Q: The target is lysozyme from Gammaproteobacteria: MRNIDTLIIHCSATPPNMDIGVTQIRDWHVNGNGWSDVGYHYVIRRNGSVEQGRPVERSGAHARGHNAASIAACLVGGVDGNQHPVSNFTKAQWSSLSALVDEILQDHGPLRVIGHRDVDPGKSCPCFDVGAWHGQA

The starting nanobody, numbered sequentially, is: QVQLQESGGGLVQPGGSLRLSCAASGDIRKFMMLGWYRQSPGKQRELVATIFTGGNTYHVYSVKGRFTISRENAKNAWYLQMNSLKPEDTGVYYCHAAKDGYDQSWGQGTQVTVSS

In silico complex, binder last:
Amino acid sequence: MRNIDTLIIHCSATPPNMDIGVTQIRDWHVNGNGWSDVGYHYVIRRNGSVEQGRPVERSGAHARGHNAASIAACLVGGVDGNQHPVSNFTKAQWSSLSALVDEILQDHGPLRVIGHRDVDPGKSCPCFDVGAWHGQA
Amino acid sequence: QVQLQESGGGLVQPGGSLRLSCAASGDIRKFMMLGWYRQSPGKQRELVATIFTGGNTYHVYSVKGRFTISRENAKNAWYLQMNSLKPEDTGVYYCHAAKDGYDQSWGQGTQVTVSS
């Protein structure tokens, strides 16, 4: 079992009326990038459904230099119709994200809960301040 | 830098059909998403349909069953077949290609007018 110390939140960078899930994102990663599986461990659809991606026992492919010790969860969304970064996640997605984070922390103990942009300067993903969001609870 | 050019727009009566084409100046296989967006008068640009690298497609609800996106990698082109056109489909249609949220290209747009 790999040592996990971080939970990294991502977005798909897709507009709000693109209702996709792990099937489409796996297509991007497997057929587009040539990877063995989807790079995220969890995907949260626009309706709040939490879909499983890559098994947590395996390292993800989502943040260079950070994959080995992290779990990745991806919110579908994060841009507007002109492809500008925006926090446009649904009420159901926020509820499901909160519940998923709590479950992961219960299962794995204390983790740093951060966004992709917190470890990759110049990225907007996941288009909100994860630390501020998580700390307000 | 890949340049995109739309063609195939025009004026049609309700119930008619049009086929839009997007021609790219380079290899389209590098993009994860190829798409069509439209902008109706007084509205913001909105997604119509997307085709992914692996061939999966997504069509927004308002066009599902009437519009079909497709791609031809060998021709560096993708298409929107628009059937059963309605006045609500009137607008400027843009092709779009994205490798990610930062590396993306837009066409200049082609007008589609559905009017009796």
């Amino acid at each position: 079992m790999r040592n996990i110390d971080t939970l990294i939140i991502h977005c798909s960078a897709t507009p709000p009326n693109m209702d996709i899930g792990v099937t489409q994102i796996r297509d991007w990663h497997v057929n587009g990038n040539g990877w063995s599986d989807v790079g995220y461990h969890y995907v949260i659809r626009r309706n709040g459904s939490v879909e499983q991606g890559r098994p947590v026992e395996r390292s993800g492919a989502h943040a260079r230099g950070h994959n080995a010790a992290s779990i990745a969860a991806c919110l579908v969304g994060g841009v507007d119709g002109n492809q500008h970064p925006v926090s446009n996640f649904t009420k159901a997605q926020w509820s499901s994200l909160s519940a998923l984070v709590d479950e992961i922390l219960q299962d794995h103990g204390p983790l740093r809960v951060i966004g992709h942009r917190d470890v990759d300067p110049g990225k907007s993903c996941p288009c909100f301040d994860v630390g501020a969001w998580h700390g307000q609870a | 830098q890949v340049q995109l050019q739309e063609s195939g727009g025009g004026l049609v009566q309700p119930g008619g059909s049009l086929r839009l084409s997007c021609a790219a100046s380079g290899d389209i296989r590098k993009f994860m998403m190829l798409g069509w967006y439209r902008q109706s008068p007084g509205k913001q640009r909105e997604l119509v349909a997307t085709i992914f690298t692996g061939g999966n497609t997504y069509h927004v609800y308002s066009v599902k069953g009437r519009f079909t996106i497709s791609r031809e990698n060998a021709k560096n082109a993708w298409y929107l077949q628009m059937n059963s056109l309605k006045p609500e489909d009137t607008g400027v249609y843009y092709c779009h290609a994205a490798k990610d949220g930062y590396d993306q290209s837009w066409g200049q747009g082609t007008q589609v007018t559905v009017s009796s």

A: All structures and binding effects here are computed by a model rather than measured.

Q: The first round is Asn56Thr in CDR2, where the asparagine hydrogen-bonds to target Asp27. Is predicted binding enhanced?

A: Yes, enhanced, and this becomes the parent sequence. Threonine keeps that bond, adds one through its backbone and rests against Asp27, while binder Tyr58 reaches target Ile20. Its branched side chain may steady the loop against the carboxylate.

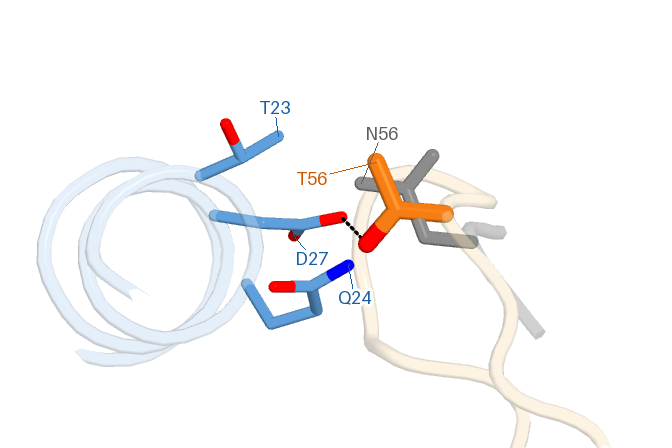
Asn56Thr near target Gln24 and Asp27, with the old side chain gray, the new one orange and target residues blue. Here and below, any dashes link polar atoms that lie close in one sampled model; the text goes by what most predictions agree on, which may be fewer bonds.

Q: Binder Met32 in CDR1 touches target Trp28 and Asn33, and Gln104 in CDR3 touches target Gln83. Does Met32Leu with Gln104Thr improve predicted binding?

A: No, it's roughly neutral, so the parent sequence stays. Leucine lies against target Trp28 and Gly32, and threonine still meets Gln83, apparently trading like for like.

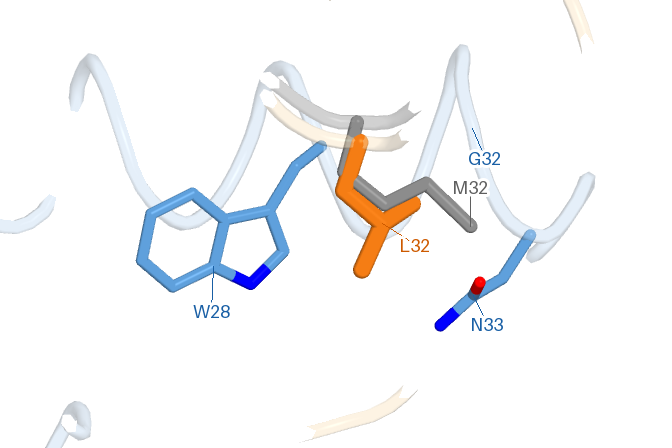
Met32Leu beside target Trp28, Gly32 and Asn33.

Q: In CDR3, Gly101 grazes target Ala13 and Gln83, and Tyr102 rests on Ala13. Is the Gly101Leu, Tyr102Trp variant predicted to be a stronger or weaker binder than the parent sequence?

A: Neither, about on par, and it is set aside. Leucine meets target Ala13 and binder Met33 gains target Trp28, but the new tryptophan only skims target Gly122, Lys123 and Ser124. Gains and losses may cancel.

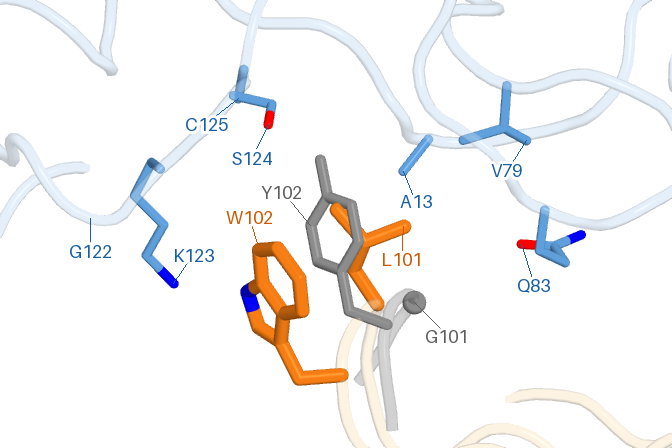
Gly101Leu and Tyr102Trp near target Ala13, Gln83 and Lys123.

Q: Asp100 in CDR3 has no lasting target contact. True or false: Asp100Phe is predicted to outperform the parent sequence.

A: False, it would underperform by far and is dropped. The model cannot place this binder reliably, so no contacts explain the loss.

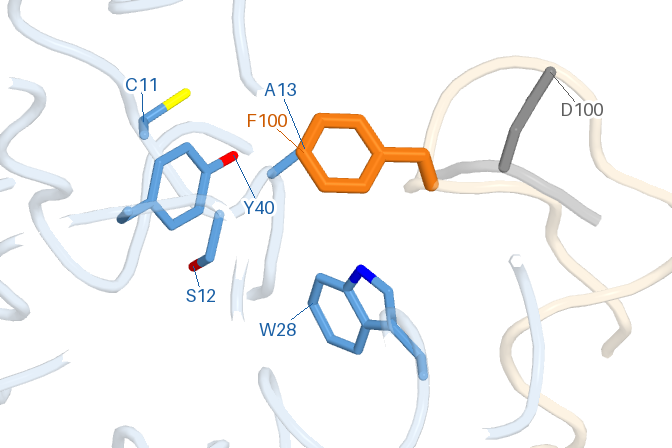
Asp100Phe near target Ala13, Trp28 and Tyr40.

Q: Binder Met32 touches target Trp28 and Asn33, while Ala98 in CDR3 makes no consistent contact. Is predicted binding enhanced by Met32Leu with Ala98Lys?

A: Yes, enhanced, and both carry forward. Leucine meets target Trp28 and Gly32, and lysine hydrogen-bonds to target Gln83 and the Ala13 backbone. Binder Met33 and Tyr37 gain contacts as Phe52 and Thr56 lose some. Lysine's long reach to polar partners plausibly helps, though neither substitution appears alone.

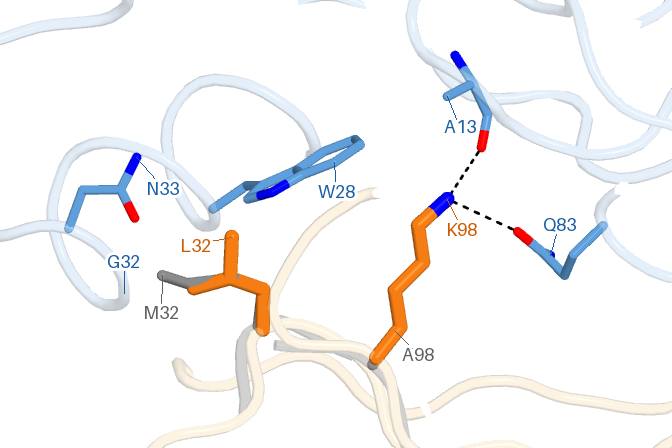
Met32Leu and Ala98Lys with target Ala13, Trp28, Gly32 and Gln83.

Q: Binder Leu32 now sits on target Trp28 and Gly32, and Gly55 in CDR2 brushes target Asp27. Does Leu32Glu with Gly55Arg improve predicted binding?

A: No, it's roughly neutral, and neither is kept. Glutamate retains target Trp28 and arginine hardly engages Asp27, suggesting that neither charge finds a partner. Binder Phe52 and Thr56 add contacts without evident benefit.

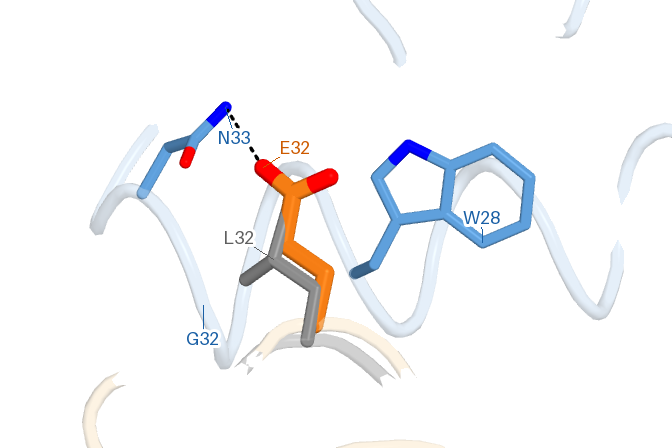
Leu32Glu beside target Trp28, Gly32 and Asn33.

Q: The backbone of Gly54 in CDR2 hydrogen-bonds to target Asp27. Binder Tyr102 now bonds to the target's Gly122 backbone and touches Lys123. Is predicted binding stronger or weaker with Gly54Arg and Tyr102Trp?

A: Far weaker, so both are discarded. Arginine meets target Asn31, tryptophan shifts to target Val79 and Pro85, and binder positions 54 and 56 lose their bonds to Asp27. Since Tyr102Trp was tolerated in another pairing, disruption of CDR2 is the likelier cause.

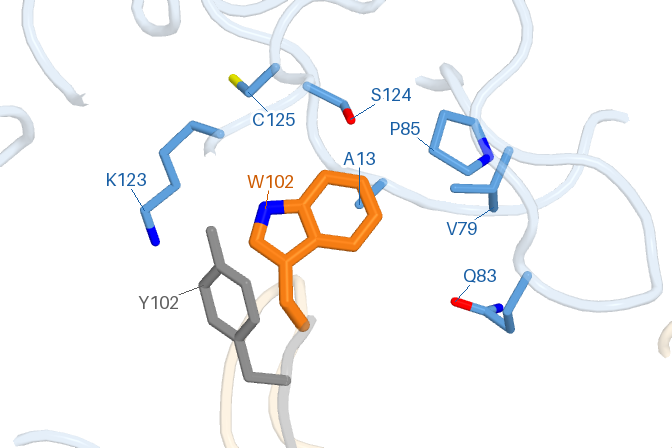
Tyr102Trp among target Val79, Pro85 and Lys123.

Q: Thr53 in CDR2 lies against target Asn31 and Gly32, next to binder Gly54 and its bond to Asp27. True or false: Thr53Trp with Gly54Asp is predicted to outperform the parent sequence.

A: False, it would fall far behind and is not kept. No dependable bound structure emerges. Crowding against the target helix or repulsion from its Asp27 are possible reasons.

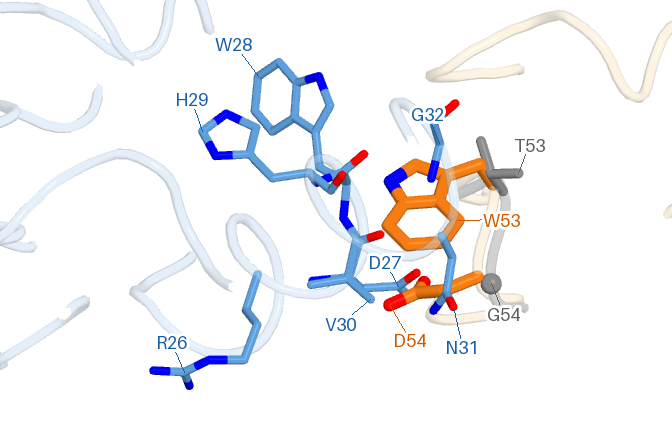
Thr53Trp and Gly54Asp laid onto the earlier design's pose, near target Asp27, Asn31 and Gly32.

Q: Binder Tyr102 engages target Gly122 and Lys123. Is predicted binding enhanced by Tyr102His alone?

A: No, essentially unaltered, so tyrosine stays. Histidine only grazes target Gly122, and binder Tyr58 loses its packing against target Asn17. The contacts of Tyr102 seem to contribute little.

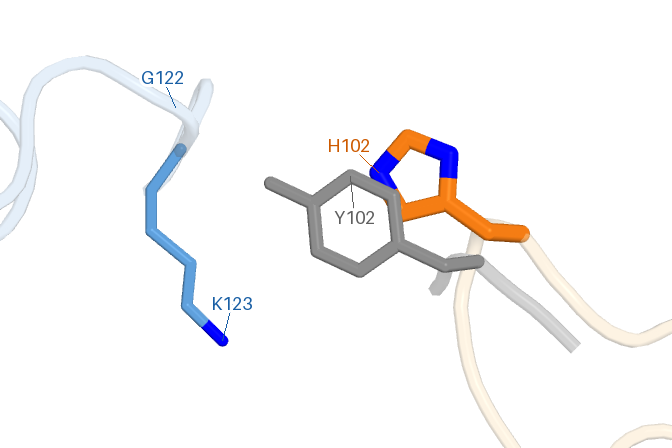
Tyr102His beside target Gly122 and Lys123.

Q: Binder Thr53 touches target Asn31 and Gly32, and binder Lys98 bonds to target Ala13 and Gln83. Does Thr53Tyr with Lys98Asp improve predicted binding?

A: No, it makes it much worse, and the parent sequence stands. Tyrosine keeps threonine's partners, but the short, acidic aspartate holds no target contact. Losing lysine's bonds probably matters, though bulk at 53 could also hurt.

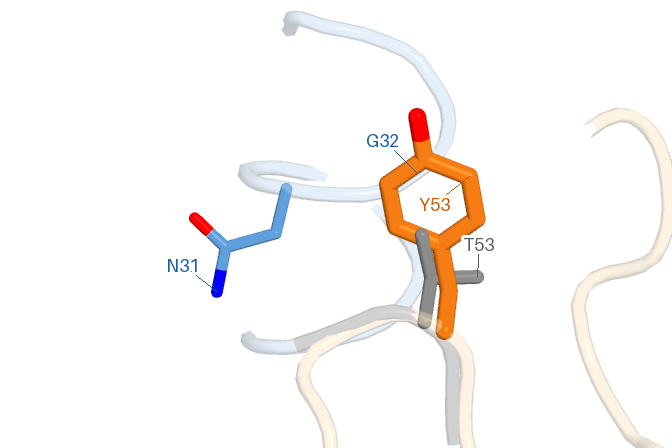
Thr53Tyr beside target Asn31 and Gly32.

Q: Tyr58 in CDR2 lies along target Asn17 through Ile20, hydrogen-bonding to the Asn17 and Asp19 backbone. Is Tyr58Phe predicted to bind more strongly or more weakly?

A: Neither, it is about level and is not adopted. Phenylalanine loses the bonds but covers the same stretch, which suggests the ring matters more than the hydroxyl.

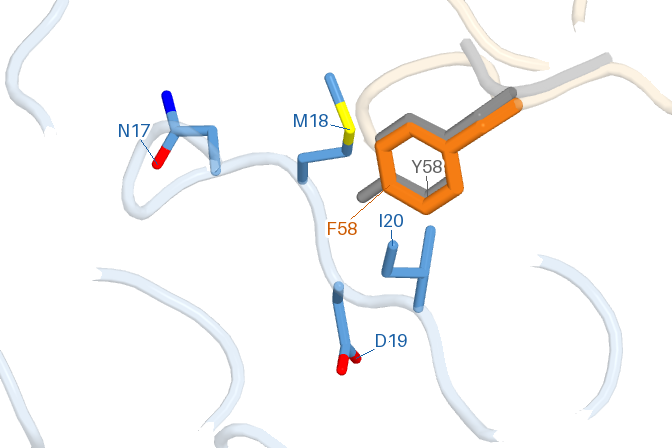
Tyr58Phe along target Asn17, Met18, Asp19 and Ile20.

Q: Binder Leu32 contacts target Trp28 and Gly32, and binder Gln104 contacts target Gln83. True or false: Leu32Lys with Gln104Ala is predicted to beat the parent sequence.

A: False, it would underperform and is dropped. Lysine keeps leucine's partners and bonds to target Asn33, but alanine falls short of Gln83. Despite some gains in CDR2, binder Tyr37 leaves target Gly81, so looser packing on that target loop may be responsible.

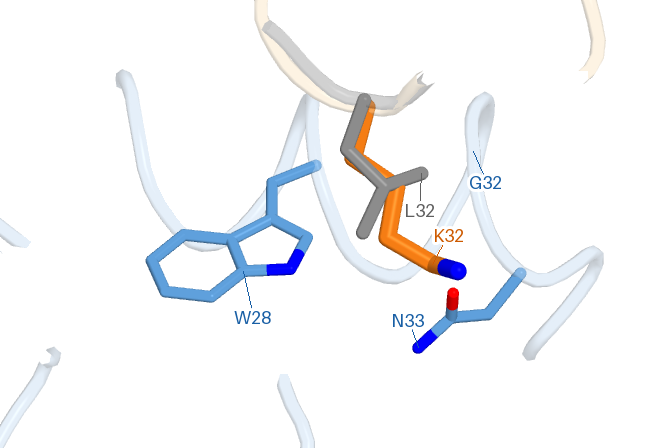
Leu32Lys beside target Trp28, Gly32 and Asn33.

Q: Starting from those same contacts, is predicted binding enhanced by Leu32Ser with Gln104Leu?

A: No, diminished, so neither stays. Serine hydrogen-bonds to target Trp28 and leucine still touches Gln83. CDR2 again gains contacts, but framework Tyr37 and Leu47 lose target Gly81 and Pro15, respectively. That may explain the decline without singling out either substitution.

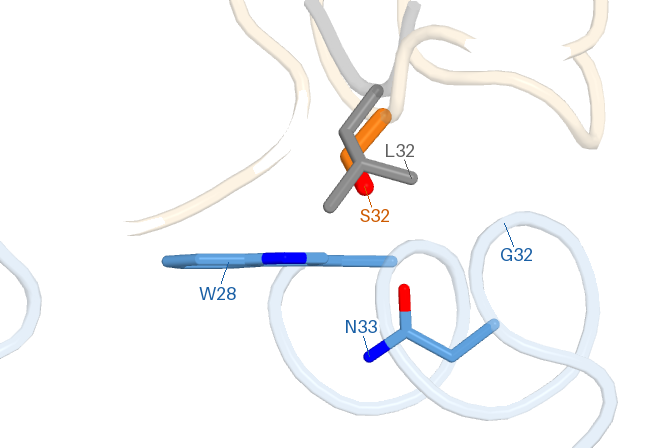
Leu32Ser beside target Trp28, Gly32 and Asn33.

Q: Binder Thr56 bonds to target Asp27, and binder Lys98 to target Ala13 and Gln83. Does Thr56Asp with Lys98Gly improve predicted binding?

A: No, it makes it far worse, and both are rejected. All those bonds vanish. Aspartate scarcely meets target Asp27, whose like charge probably repels it, and glycine has no side chain to bridge the gap. Their shares of the loss cannot be separated.

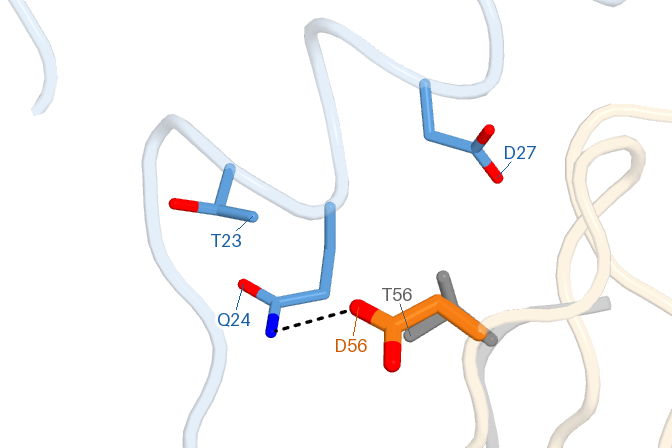
Thr56Asp near target Thr23, Gln24 and Asp27.

Q: Binder Thr53 rests on target Asn31 and Gly32. Is Thr53Ala predicted to be a stronger or weaker binder than the parent sequence?

A: Far stronger, and it becomes the parent sequence. Alanine touches only Asn31, while binder Thr56 regains its backbone bond and packing with target Asp27. Binder Met33 and Tyr58 shed some packing, yet the smaller side chain may let CDR2 settle better against the helix.

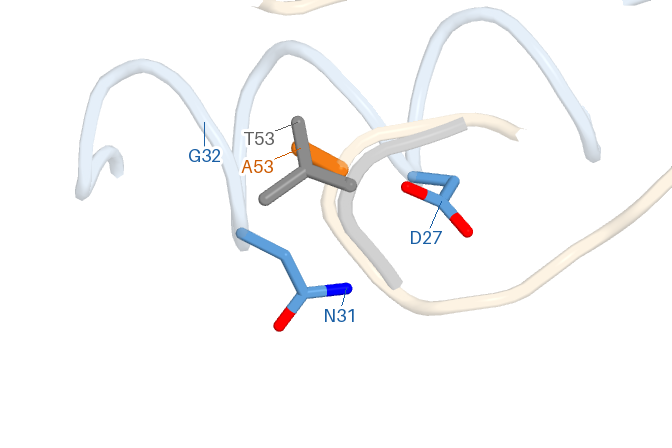
Thr53Ala near target Asp27, Asn31 and Gly32.

Q: Binder Leu32 touches target Trp28 and Gly32, and the binder's Gly54 backbone bonds to target Asp27. True or false: Leu32Tyr with Gly54Asn is predicted to outperform the parent sequence.

A: False, it would underperform and is left behind. Tyrosine adds a bond to target Asn33, and asparagine bonds to Asp27, but binder Thr56 loses its hold on that aspartate. A side chain at 54 may displace a better arrangement.

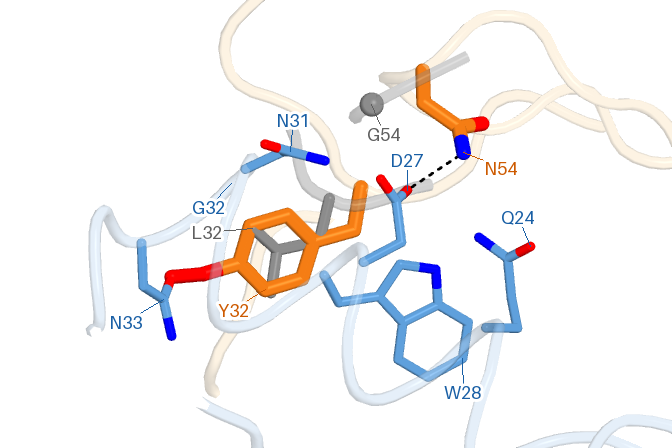
Leu32Tyr and Gly54Asn with target Asp27, Trp28, Gly32 and Asn33.

Q: Is predicted binding enhanced by Leu32Asn alone, replacing the leucine against target Trp28 and Gly32?

A: No, essentially unaltered, and the parent sequence is retained. Asparagine keeps target Trp28 and bonds to Asn33, so this position seems not to need a hydrophobic side chain.

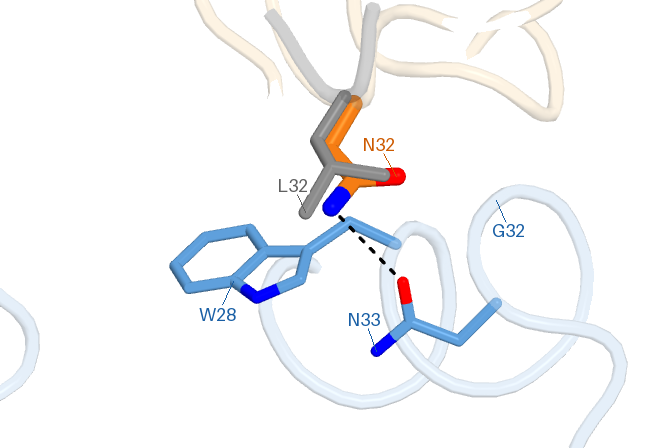
Leu32Asn beside target Trp28, Gly32 and Asn33.

Q: Binder Leu32 has those same partners, and binder Gly55 only brushes target Asp27. Does Leu32Gly with Gly55Lys improve predicted binding?

A: Yes, and both are kept. Position 32 now makes little contact, but the backbones of binder Lys55 and Lys99 bond to target Asp27 and Trp28, respectively. Removing bulk may let the loops reseat. Lysine's charge could suit Asp27, although arginine there brought no gain alongside Leu32Glu, and neither substitution is isolated.

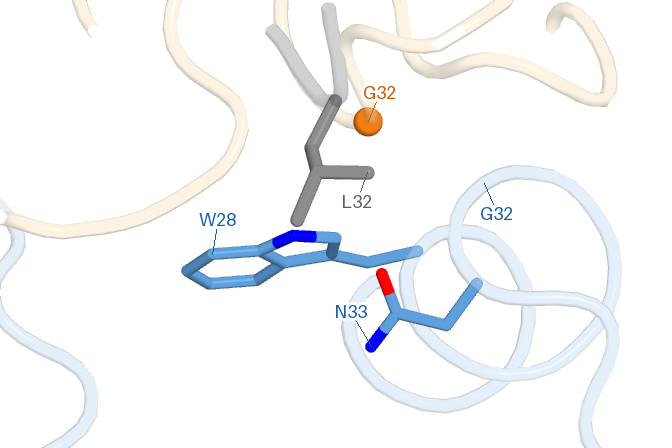
Leu32Gly beside target Trp28, Gly32 and Asn33.

Q: Which design is best overall?

A: The one carrying Met32Gly, Thr53Ala, Gly55Lys, Asn56Thr and Ala98Lys. It is predicted to bind far better than the start, with a confidently modelled interface.

Its sequence is: QVQLQESGGGLVQPGGSLRLSCAASGDIRKFGMLGWYRQSPGKQRELVATIFAGKTTYHVYSVKGRFTISRENAKNAWYLQMNSLKPEDTGVYYCHAKKDGYDQSWGQGTQVTVSS

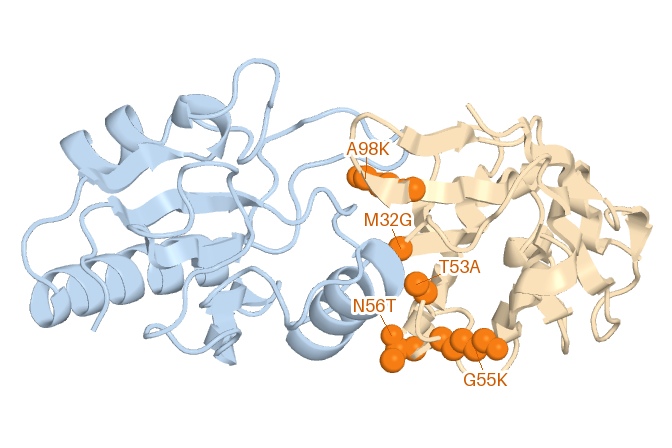
The final complex, with the target pale blue, the binder pale orange and side chains that differ from the start as orange spheres.

Q: What does this target want from a binder?

A: The predictions favor a CDR2 that fits closely around target Asp27, with backbone hydrogen bonds from positions 54 to 56. Small alanine at 53 and hydroxyl-bearing threonine at 56 have the clearest support, since each helps alone. Paired substitutions also favor keeping Gly54, placing lysine at 98 to reach target Ala13 and Gln83, and combining glycine at 32 with lysine at 55.

Around these, the modelled interface uses hydrophobic and aromatic side chains. Binder Met33 covers target Met18 and Trp28, Phe52 meets target Ile20 and Gln24, and a ring at 58 lines target Met18 through Ile20. Binder Tyr37, His96, Gln104 and Trp106 surround target Gln83. Binder positions 32 and 102 tolerate some variety.

The predictions argue against phenylalanine at 100 and, less directly, against bulk at 53, side chains at 54, aspartate at 56 and losing Lys98. An added hydrogen bond is no sure gain if the contacts around target Asp27 or Gln83 loosen in exchange.